Our target is a tautomerase cis-CaaD-like domain-containing protein from the leotiomyceta fungi, and the sequence shown may be only one domain of it. The binder is a small helical protein of 89 residues. Both the structures and the verdicts on binding in this talk come out of computation; none of them is a laboratory result.

Target sequence: MPKWVFHHTVGAFTNNDKKLIAHGMTKIYTSVGLPAFYCHAHFIELQPDSIYAGGETPQALTTLSIYHIARGFADKNAELGFMKALDDILRPILKTRSIEWESAIYEANRDLWRINGLVPPATGSELEKKWFEANKVTDEEELLVKQLASAQEH

Starting binder: VSDFDRDLARFKRLAREFADENGYDGDGDDEEAAAAFAGFREFALRAVAEDDDLDEEAKENFRLHLAFMLSFREQAPARFANFVRRLRR

In silico complex, binder last:
Amino acid sequence: MPKWVFHHTVGAFTNNDKKLIAHGMTKIYTSVGLPAFYCHAHFIELQPDSIYAGGETPQALTTLSIYHIARGFADKNAELGFMKALDDILRPILKTRSIEWESAIYEANRDLWRINGLVPPATGSELEKKWFEANKVTDEEELLVKQLASAQEH
Amino acid sequence: VSDFDRDLARFKRLAREFADENGYDGDGDDEEAAAAFAGFREFALRAVAEDDDLDEEAKENFRLHLAFMLSFREQAPARFANFVRRLRR
């Protein structure tokens, strides 16, 4: 996590569009210190009878569900900065192709977040830095043992 | 090149300039990290305000992107310290 899920009409995105979005998305989150491998972008193409807007079948539409783990943004300017970064990625692709789009952010409970079944590192921790630099899960066996021991103390 | 890409590059350049001018290497304690973070924020805002090559729209875009880059997660001083250590490479 973060995870971006596009539910879209047939032909809304080329393979190059998807690569550009996935790369732009990853830059947003690595700029704030999240490991790149946390970033997931999914493109779900829906046949005409499986997507409706206003009760009708749209020809050129996508929704985007953005899933974040953590507290929100620090202030209004940080929210606007994220929204600007999002628009910088999407508008050159979607507006150029006359595709309507709508996005929303959903925040999930950090206490219910797992990677390979592990509790992910705390923000700013040495382990987060290590996963950032390695761009993968490290110390997996050691972490699992510690976390299972802590769970038994409940 | 998107506005975010340009502003991320500007952010990196300004962070390097700040670190060099202040002798900050990212290895300090929590108190030093907090002071460096606050100092960098003010440094970056001033640098953009004084940049005659940027129009007002470009300045506002950077201020918004900077706010996001510095404030997205709760541990911004620690994240800035880590970022500075990466820049030394």

The site is a mixed surface. The target's helices supply a run from K27 to V32, a second stretch from N77 to D88, and a third around E128 to E133. Loops add G33, L34, G72, F73, A74, T123 and G124. So there are greasy places, such as I28, V32, L80 and F132, sitting among charges, such as K27, K84, D88, K129 and E133.

The binder meets this surface with three stretches: helix 1 near its start, helix 3 in the sixties and seventies, and helix 4 near its end. In the starting model, F4 on helix 1 lies against the target's K27, I28 and A85, D3 pairs with K84, and F68 on helix 3 reaches I28, V32, F73, G81 and F82. We change one residue at a time, always comparing with the incumbent, the best design so far.

We begin on helix 1 with F4L. In the incumbent, F4 rests on the target's K27, I28 and A85, and its backbone hydrogen-bonds to D88. The mutant is predicted to impair binding severely. The model no longer settles on a trustworthy arrangement, so there are no new contacts to interpret. Leucine is still greasy but has no aromatic ring, and losing that ring is the likely problem. The incumbent stays as it was.

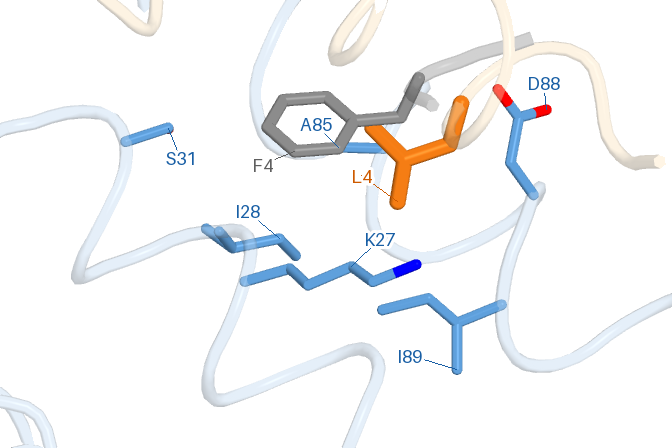
F4L on the binder, with the old side chain in gray, the new one in orange, and the target's K27, I28, S31, A85, D88 and I89 in blue. Here and below, any dashes link polar atoms that lie close in one sampled model; only those that persist from model to model count as bonds in the text.

Next is N82F on helix 4. N82 comes only loosely near the target's G124 and K129. This mutation is predicted to improve binding, and it becomes part of the incumbent. F82 now lies against K129, F132 and E133. Elsewhere, the binder's M69 meets S31, and R73 reaches L34 and forms a salt bridge with E128, while R79 gives up a side-chain hydrogen bond to the backbone of V32. A plausible reason is that a large aromatic side chain covers F132 in a way a small polar one cannot.

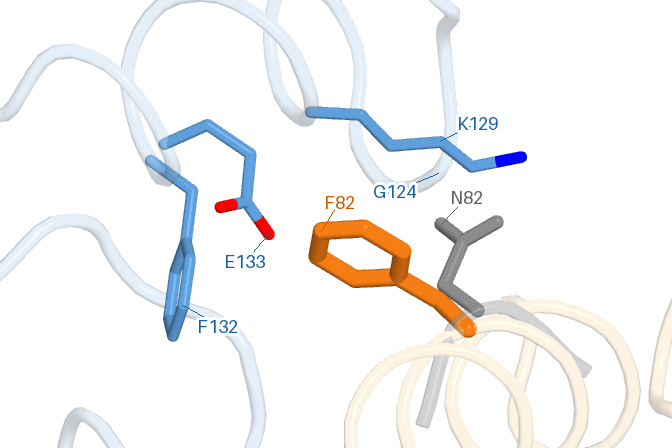
N82F on the binder, beside the target's G124, K129, F132 and E133.

With F82 in place, we turn to helix 3 and R73F. R73 is a busy residue: it packs against the target's L34 and T123, hydrogen-bonds to T123 and to the backbone of V32, pairs with E128, and shares a backbone-to-backbone hydrogen bond with G72. The mutant is predicted to improve binding, so F73 is carried forward. Yet the new side chain has just one listed partner, V32. Nearby, L8 picks up K27, M69 shifts from S31 to V32, and S71 gains a side-chain hydrogen bond to the backbone of A74. By count of contacts, this should look like a loss, so the list doesn't explain the result. One possibility is that a greasy residue beside V32 is worth more than the arginine's scattered polar contacts.

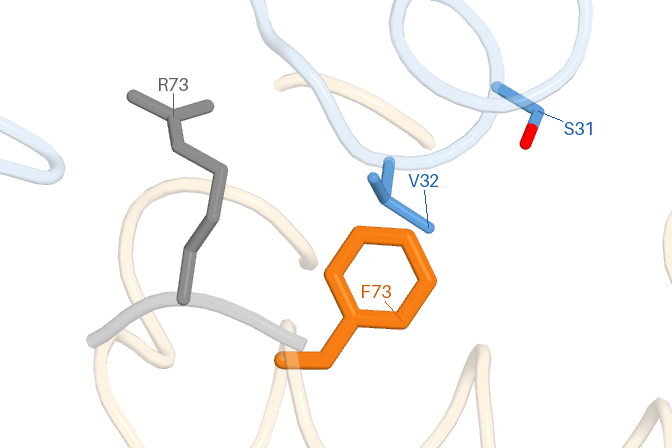
R73F on the binder, with the old binder laid onto the new pose, near the target's S31 and V32.

One position back on the same helix, we try F72E. In the incumbent, F72 packs against the target's V32 and L34. The swap is predicted to improve binding, and E72 joins the incumbent. E72 keeps V32 and loses L34; M69 returns to S31, R79 touches G33, and A76 lets go of T123. Again the contacts alone don't account for the gain. It may be that this position is partly open to water, where a charged side chain is more comfortable than a phenylalanine, but that is a guess.

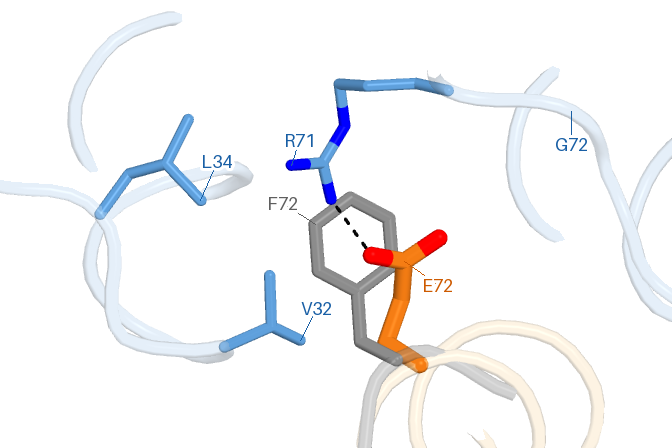
F72E on the binder, with the target's V32, L34, R71 and G72.

The incumbent now carries N82F + R73F + F72E. We return to helix 1 for F4M. F4 still sits on the target's K27, I28 and A85, with its backbone bonded to D88. Here the mutant is predicted to impair binding, though not as drastically as F4L. Methionine keeps all those contacts and even adds G24, I89 and packing against D88, while Q75 comes up against R71. More neighbours, then, but a poorer prediction. The missing aromatic ring is again the simplest reading. F4 stays.

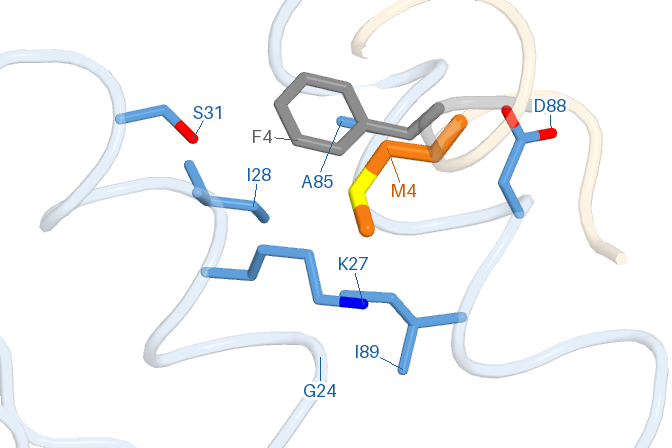
F4M on the binder, facing the target's G24, K27, I28, S31, A85, D88 and I89.

Now H65F, on helix 3. H65 packs against the target's K84 and A85 and hydrogen-bonds to D88. Binding is predicted to stay about the same, and the incumbent keeps H65. F65 is left with only a loose approach to G81. Around it, D3 loses its salt bridge with K84 but packs on D88, and D7 takes up a salt bridge with K84 while sitting uncomfortably near D88, another negative charge. F4 loses its backbone bond to D88, and R79 leaves G33. One acidic residue seems to stand in for another at K84, which may help offset the losses.

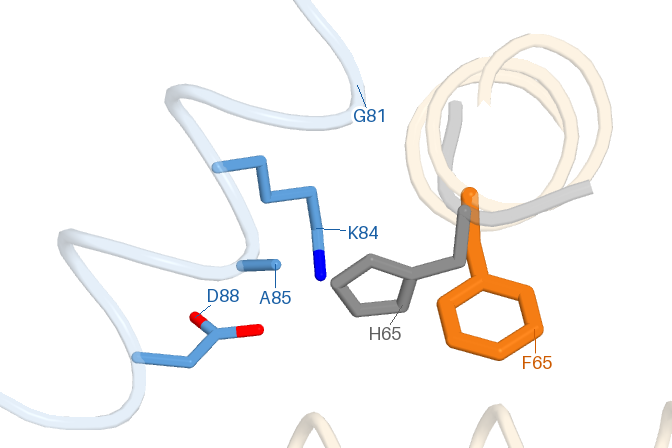
H65F on the binder, with the target's G81, K84, A85 and D88.

Position 4 again, this time F4P. The old residue's contacts are the same: K27, I28 and A85 on the target, plus the backbone bond to D88. This mutant is predicted to impair binding by a wide margin. P4 touches D88 only. D3 loses its salt bridge with K84 and moves away from D88, and L8 loses S31. Proline is small and has no aromatic ring, so it likely can't fill the place phenylalanine occupies. The incumbent is unchanged.

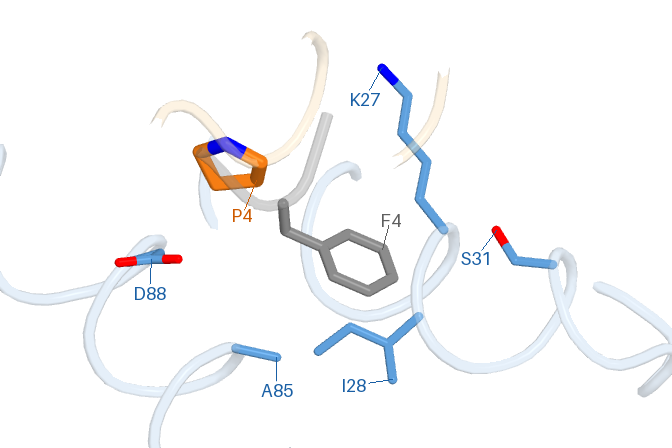
F4P on the binder, near the target's K27, I28, S31, A85 and D88.

On helix 4 we test F82Y. F82, which arrived earlier, packs against the target's K129, F132 and E133. The prediction is essentially level with the incumbent, which therefore keeps F82. Y82 holds all three neighbours and adds a hydrogen bond to E133. The ring is preserved, which probably matters more here than the extra hydroxyl.

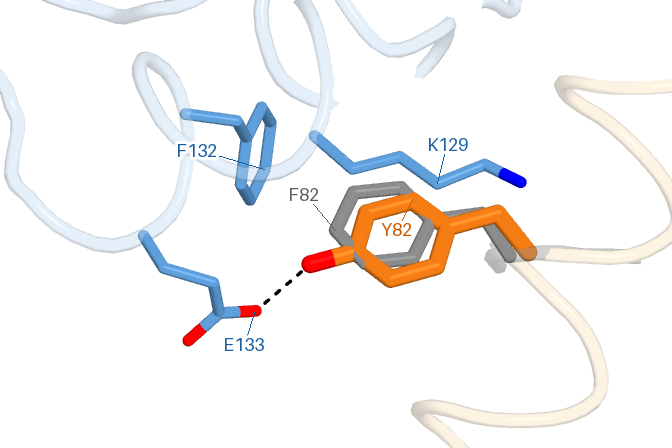
F82Y on the binder, against the target's K129, F132 and E133.

A76Q takes us to the loop between helices 3 and 4. A76 only brushes the target's T123. The mutation is predicted to impair binding, and A76 remains. Q76 does pack on T123, but S71 loses its side-chain hydrogen bond to the backbone of A74. A longer side chain in this turn may disturb its surroundings; the model can't separate that from the lost bond.

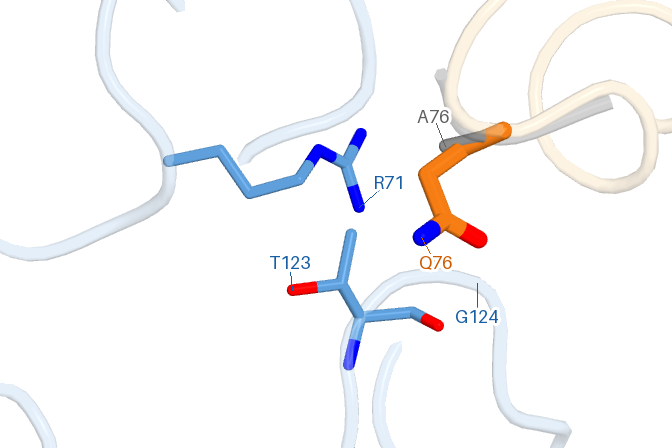
A76Q on the binder, with the target's R71, T123 and G124.

Back on helix 1, consider L8N. L8 lies on the target's K27 and S31. The mutant is predicted to bind about as well as the incumbent, so L8 is retained. N8 has little more than a glancing approach to S31. Both of leucine's partners are polar or charged residues, so its greasy side chain may not have been earning much there.

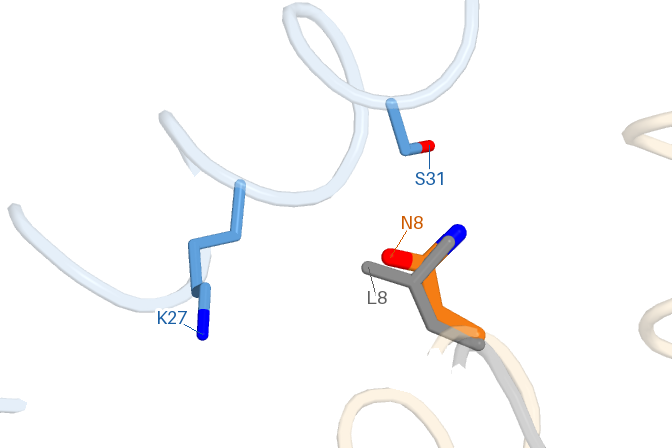
L8N on the binder, beside the target's K27 and S31.

L64I is a subtle one, on helix 3. L64 packs against the target's L80. The two side chains have the same atoms in a different arrangement, yet the mutant is predicted to impair binding. I64 still meets L80 and adds K84, F4 gains packing on D88, and R79 loses G33. Nothing in that list clearly explains the drop. Isoleucine's different branching may simply fit less well. L64 stays.

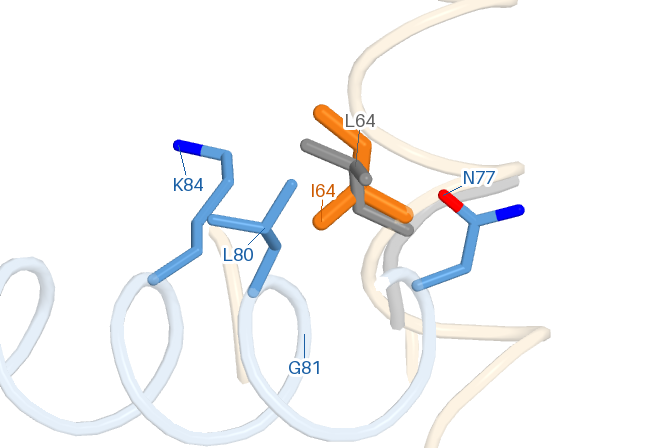
L64I on the binder, with the target's N77, L80, G81 and K84.

On helix 4, the next mutation is F83W. F83 is only just within reach of the target's S31. Binding is predicted to be impaired, and by a large amount. On paper the mutant gains: W83's side chain hydrogen-bonds to the backbone of S31, Q75's does the same with the backbone of G72, and R86 forms a salt bridge with E133. Only M69's packing on S31 goes missing. The likely trouble is tryptophan's extra bulk, which those new polar contacts don't repay. F83 is kept.

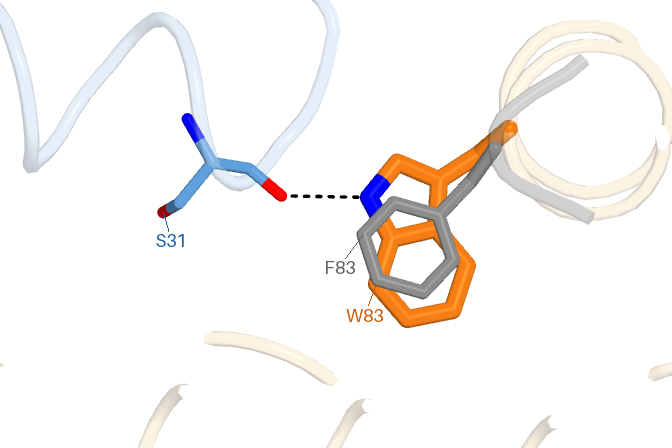
F83W on the binder, close to the target's S31.

Then Q75F, at the end of helix 3. Q75 sits loosely near the target's G72 and A74. The predicted change in binding is negligible, so the incumbent holds. F75 packs on T123, R79's side chain regains a hydrogen bond to the backbone of V32, and M69 loses S31. Gains and losses appear to cancel, and T123, being small and partly polar, may offer an aromatic ring little reward.

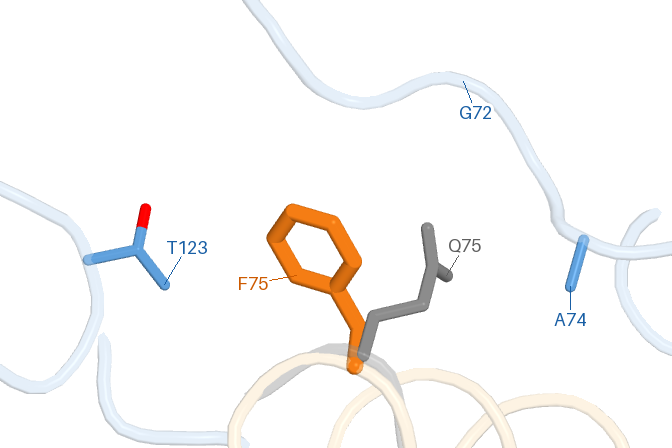
Q75F on the binder, near the target's G72, A74 and T123.

F82V asks about position 82 once more. F82 covers the target's K129, F132 and E133. This mutant is predicted to impair binding. V82 keeps K129 and F132 but no longer reaches E133, and M69 loses S31. Valine is smaller and has no ring, which fits with tyrosine holding level here. F82 stays.

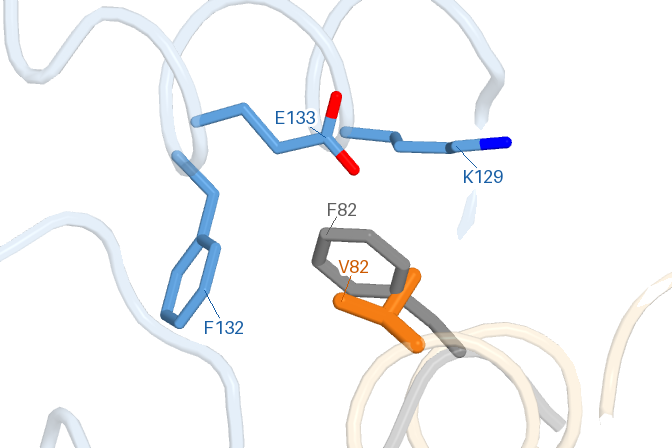
F82V on the binder, with the target's K129, F132 and E133.

One more look at position 4: F4Y. F4 packs on the target's K27, I28 and A85, with that backbone bond to D88. The mutant and the incumbent are predicted to bind about equally well, and F4 is retained. Y4 keeps I28, A85 and the backbone bond, trades K27 for a hydrogen bond to S31, and M69 loses S31. Of the four replacements at this position, the only one that holds level is the only one with an aromatic ring.

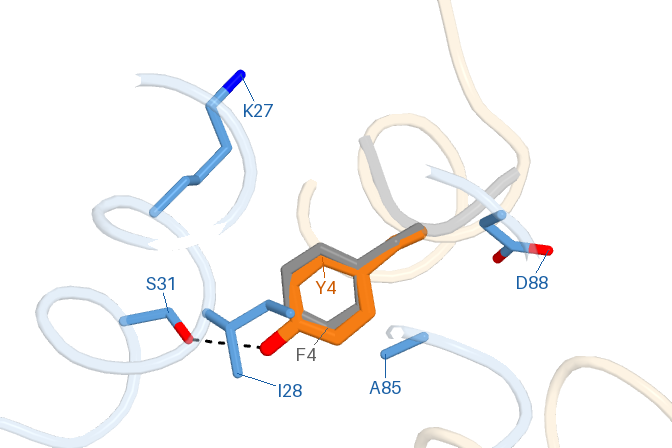
F4Y on the binder, facing the target's K27, I28, S31, A85 and D88.

Next door is D3E. D3 makes a salt bridge with the target's K84 and lies near D88, whose charge is the same. Predicted binding doesn't move appreciably, and D3 remains. E3 has exactly the same relationships with K84 and D88. The negative charge is conserved, and that is probably what counts.

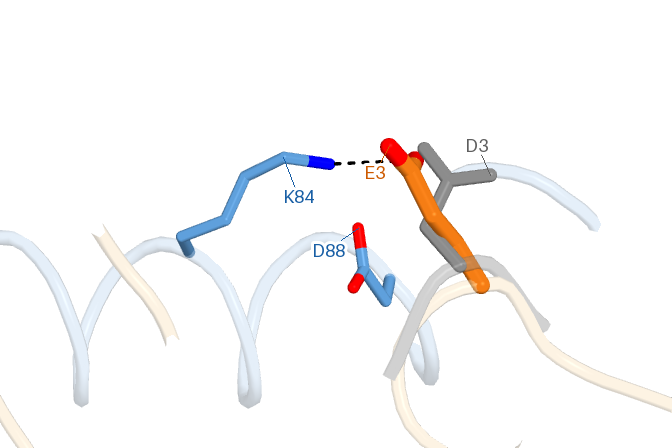
D3E on the binder, with the target's K84 and D88.

Finally, A78S, at the start of helix 4. A78 packs against the target's G124. Here too the prediction is about even, so A78 is kept. S78 exchanges that packing for a side-chain hydrogen bond to the backbone of G124. One small residue replaces another, and the swap seems to balance.

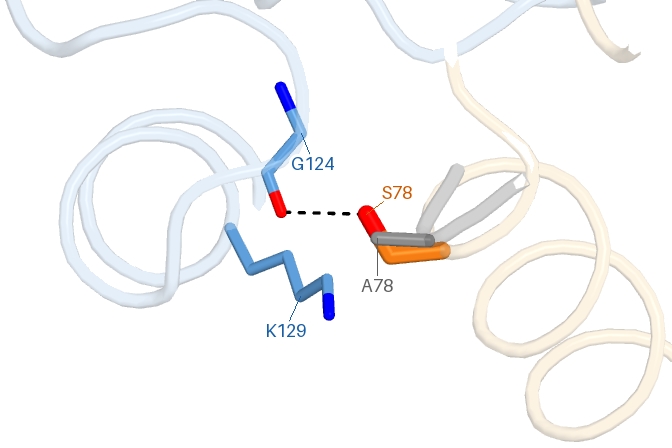
A78S on the binder, beside the target's G124 and K129.

The best design is therefore the start plus N82F + R73F + F72E, and it is predicted to bind far better than the design we began with.

Final binder: VSDFDRDLARFKRLAREFADENGYDGDGDDEEAAAAFAGFREFALRAVAEDDDLDEEAKENFRLHLAFMLSEFEQAPARFAFFVRRLRR

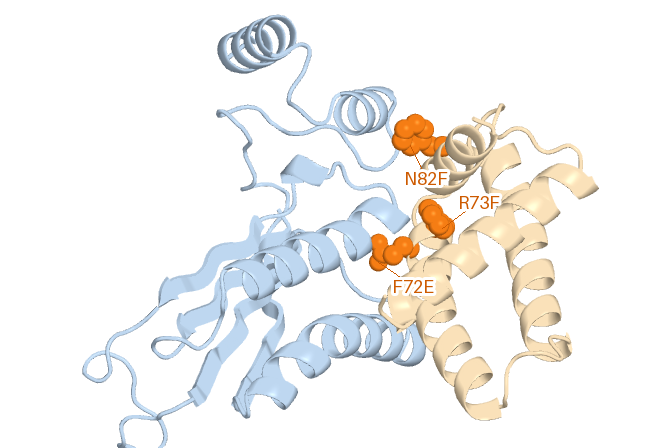
The whole final complex, with the target in pale blue, the binder in pale orange, and the side chains that differ from the start as orange spheres.

So what does this target want, as far as the predictions go? They favor an aromatic residue at binder position 4, against I28 and A85: phenylalanine and tyrosine hold level, while leucine, methionine and proline all lose. They favor another at position 82, over K129 and F132, where phenylalanine beats asparagine and valine, and tyrosine matches it. On helix 3 they favor leucine at 64, against L80, over isoleucine. They also favor phenylalanine at 73, near V32, and glutamate at 72, though each rests on a single comparison and the contacts explain neither well.

An acidic residue at 3 suits K84, and aspartate and glutamate serve equally. Positions 8, 65, 75 and 78 tolerate the one change tried at each. What the predictions advise against is extra bulk at 83, glutamine at 76, and any loss of the ring at 4 or 82.

The wider lesson is to be wary of counting contacts. F4M and F83W gain them and are predicted to bind worse; R73F sheds them and is predicted to bind better. What a side chain is, and how well it fits its place, seems to say more than how many neighbours it has.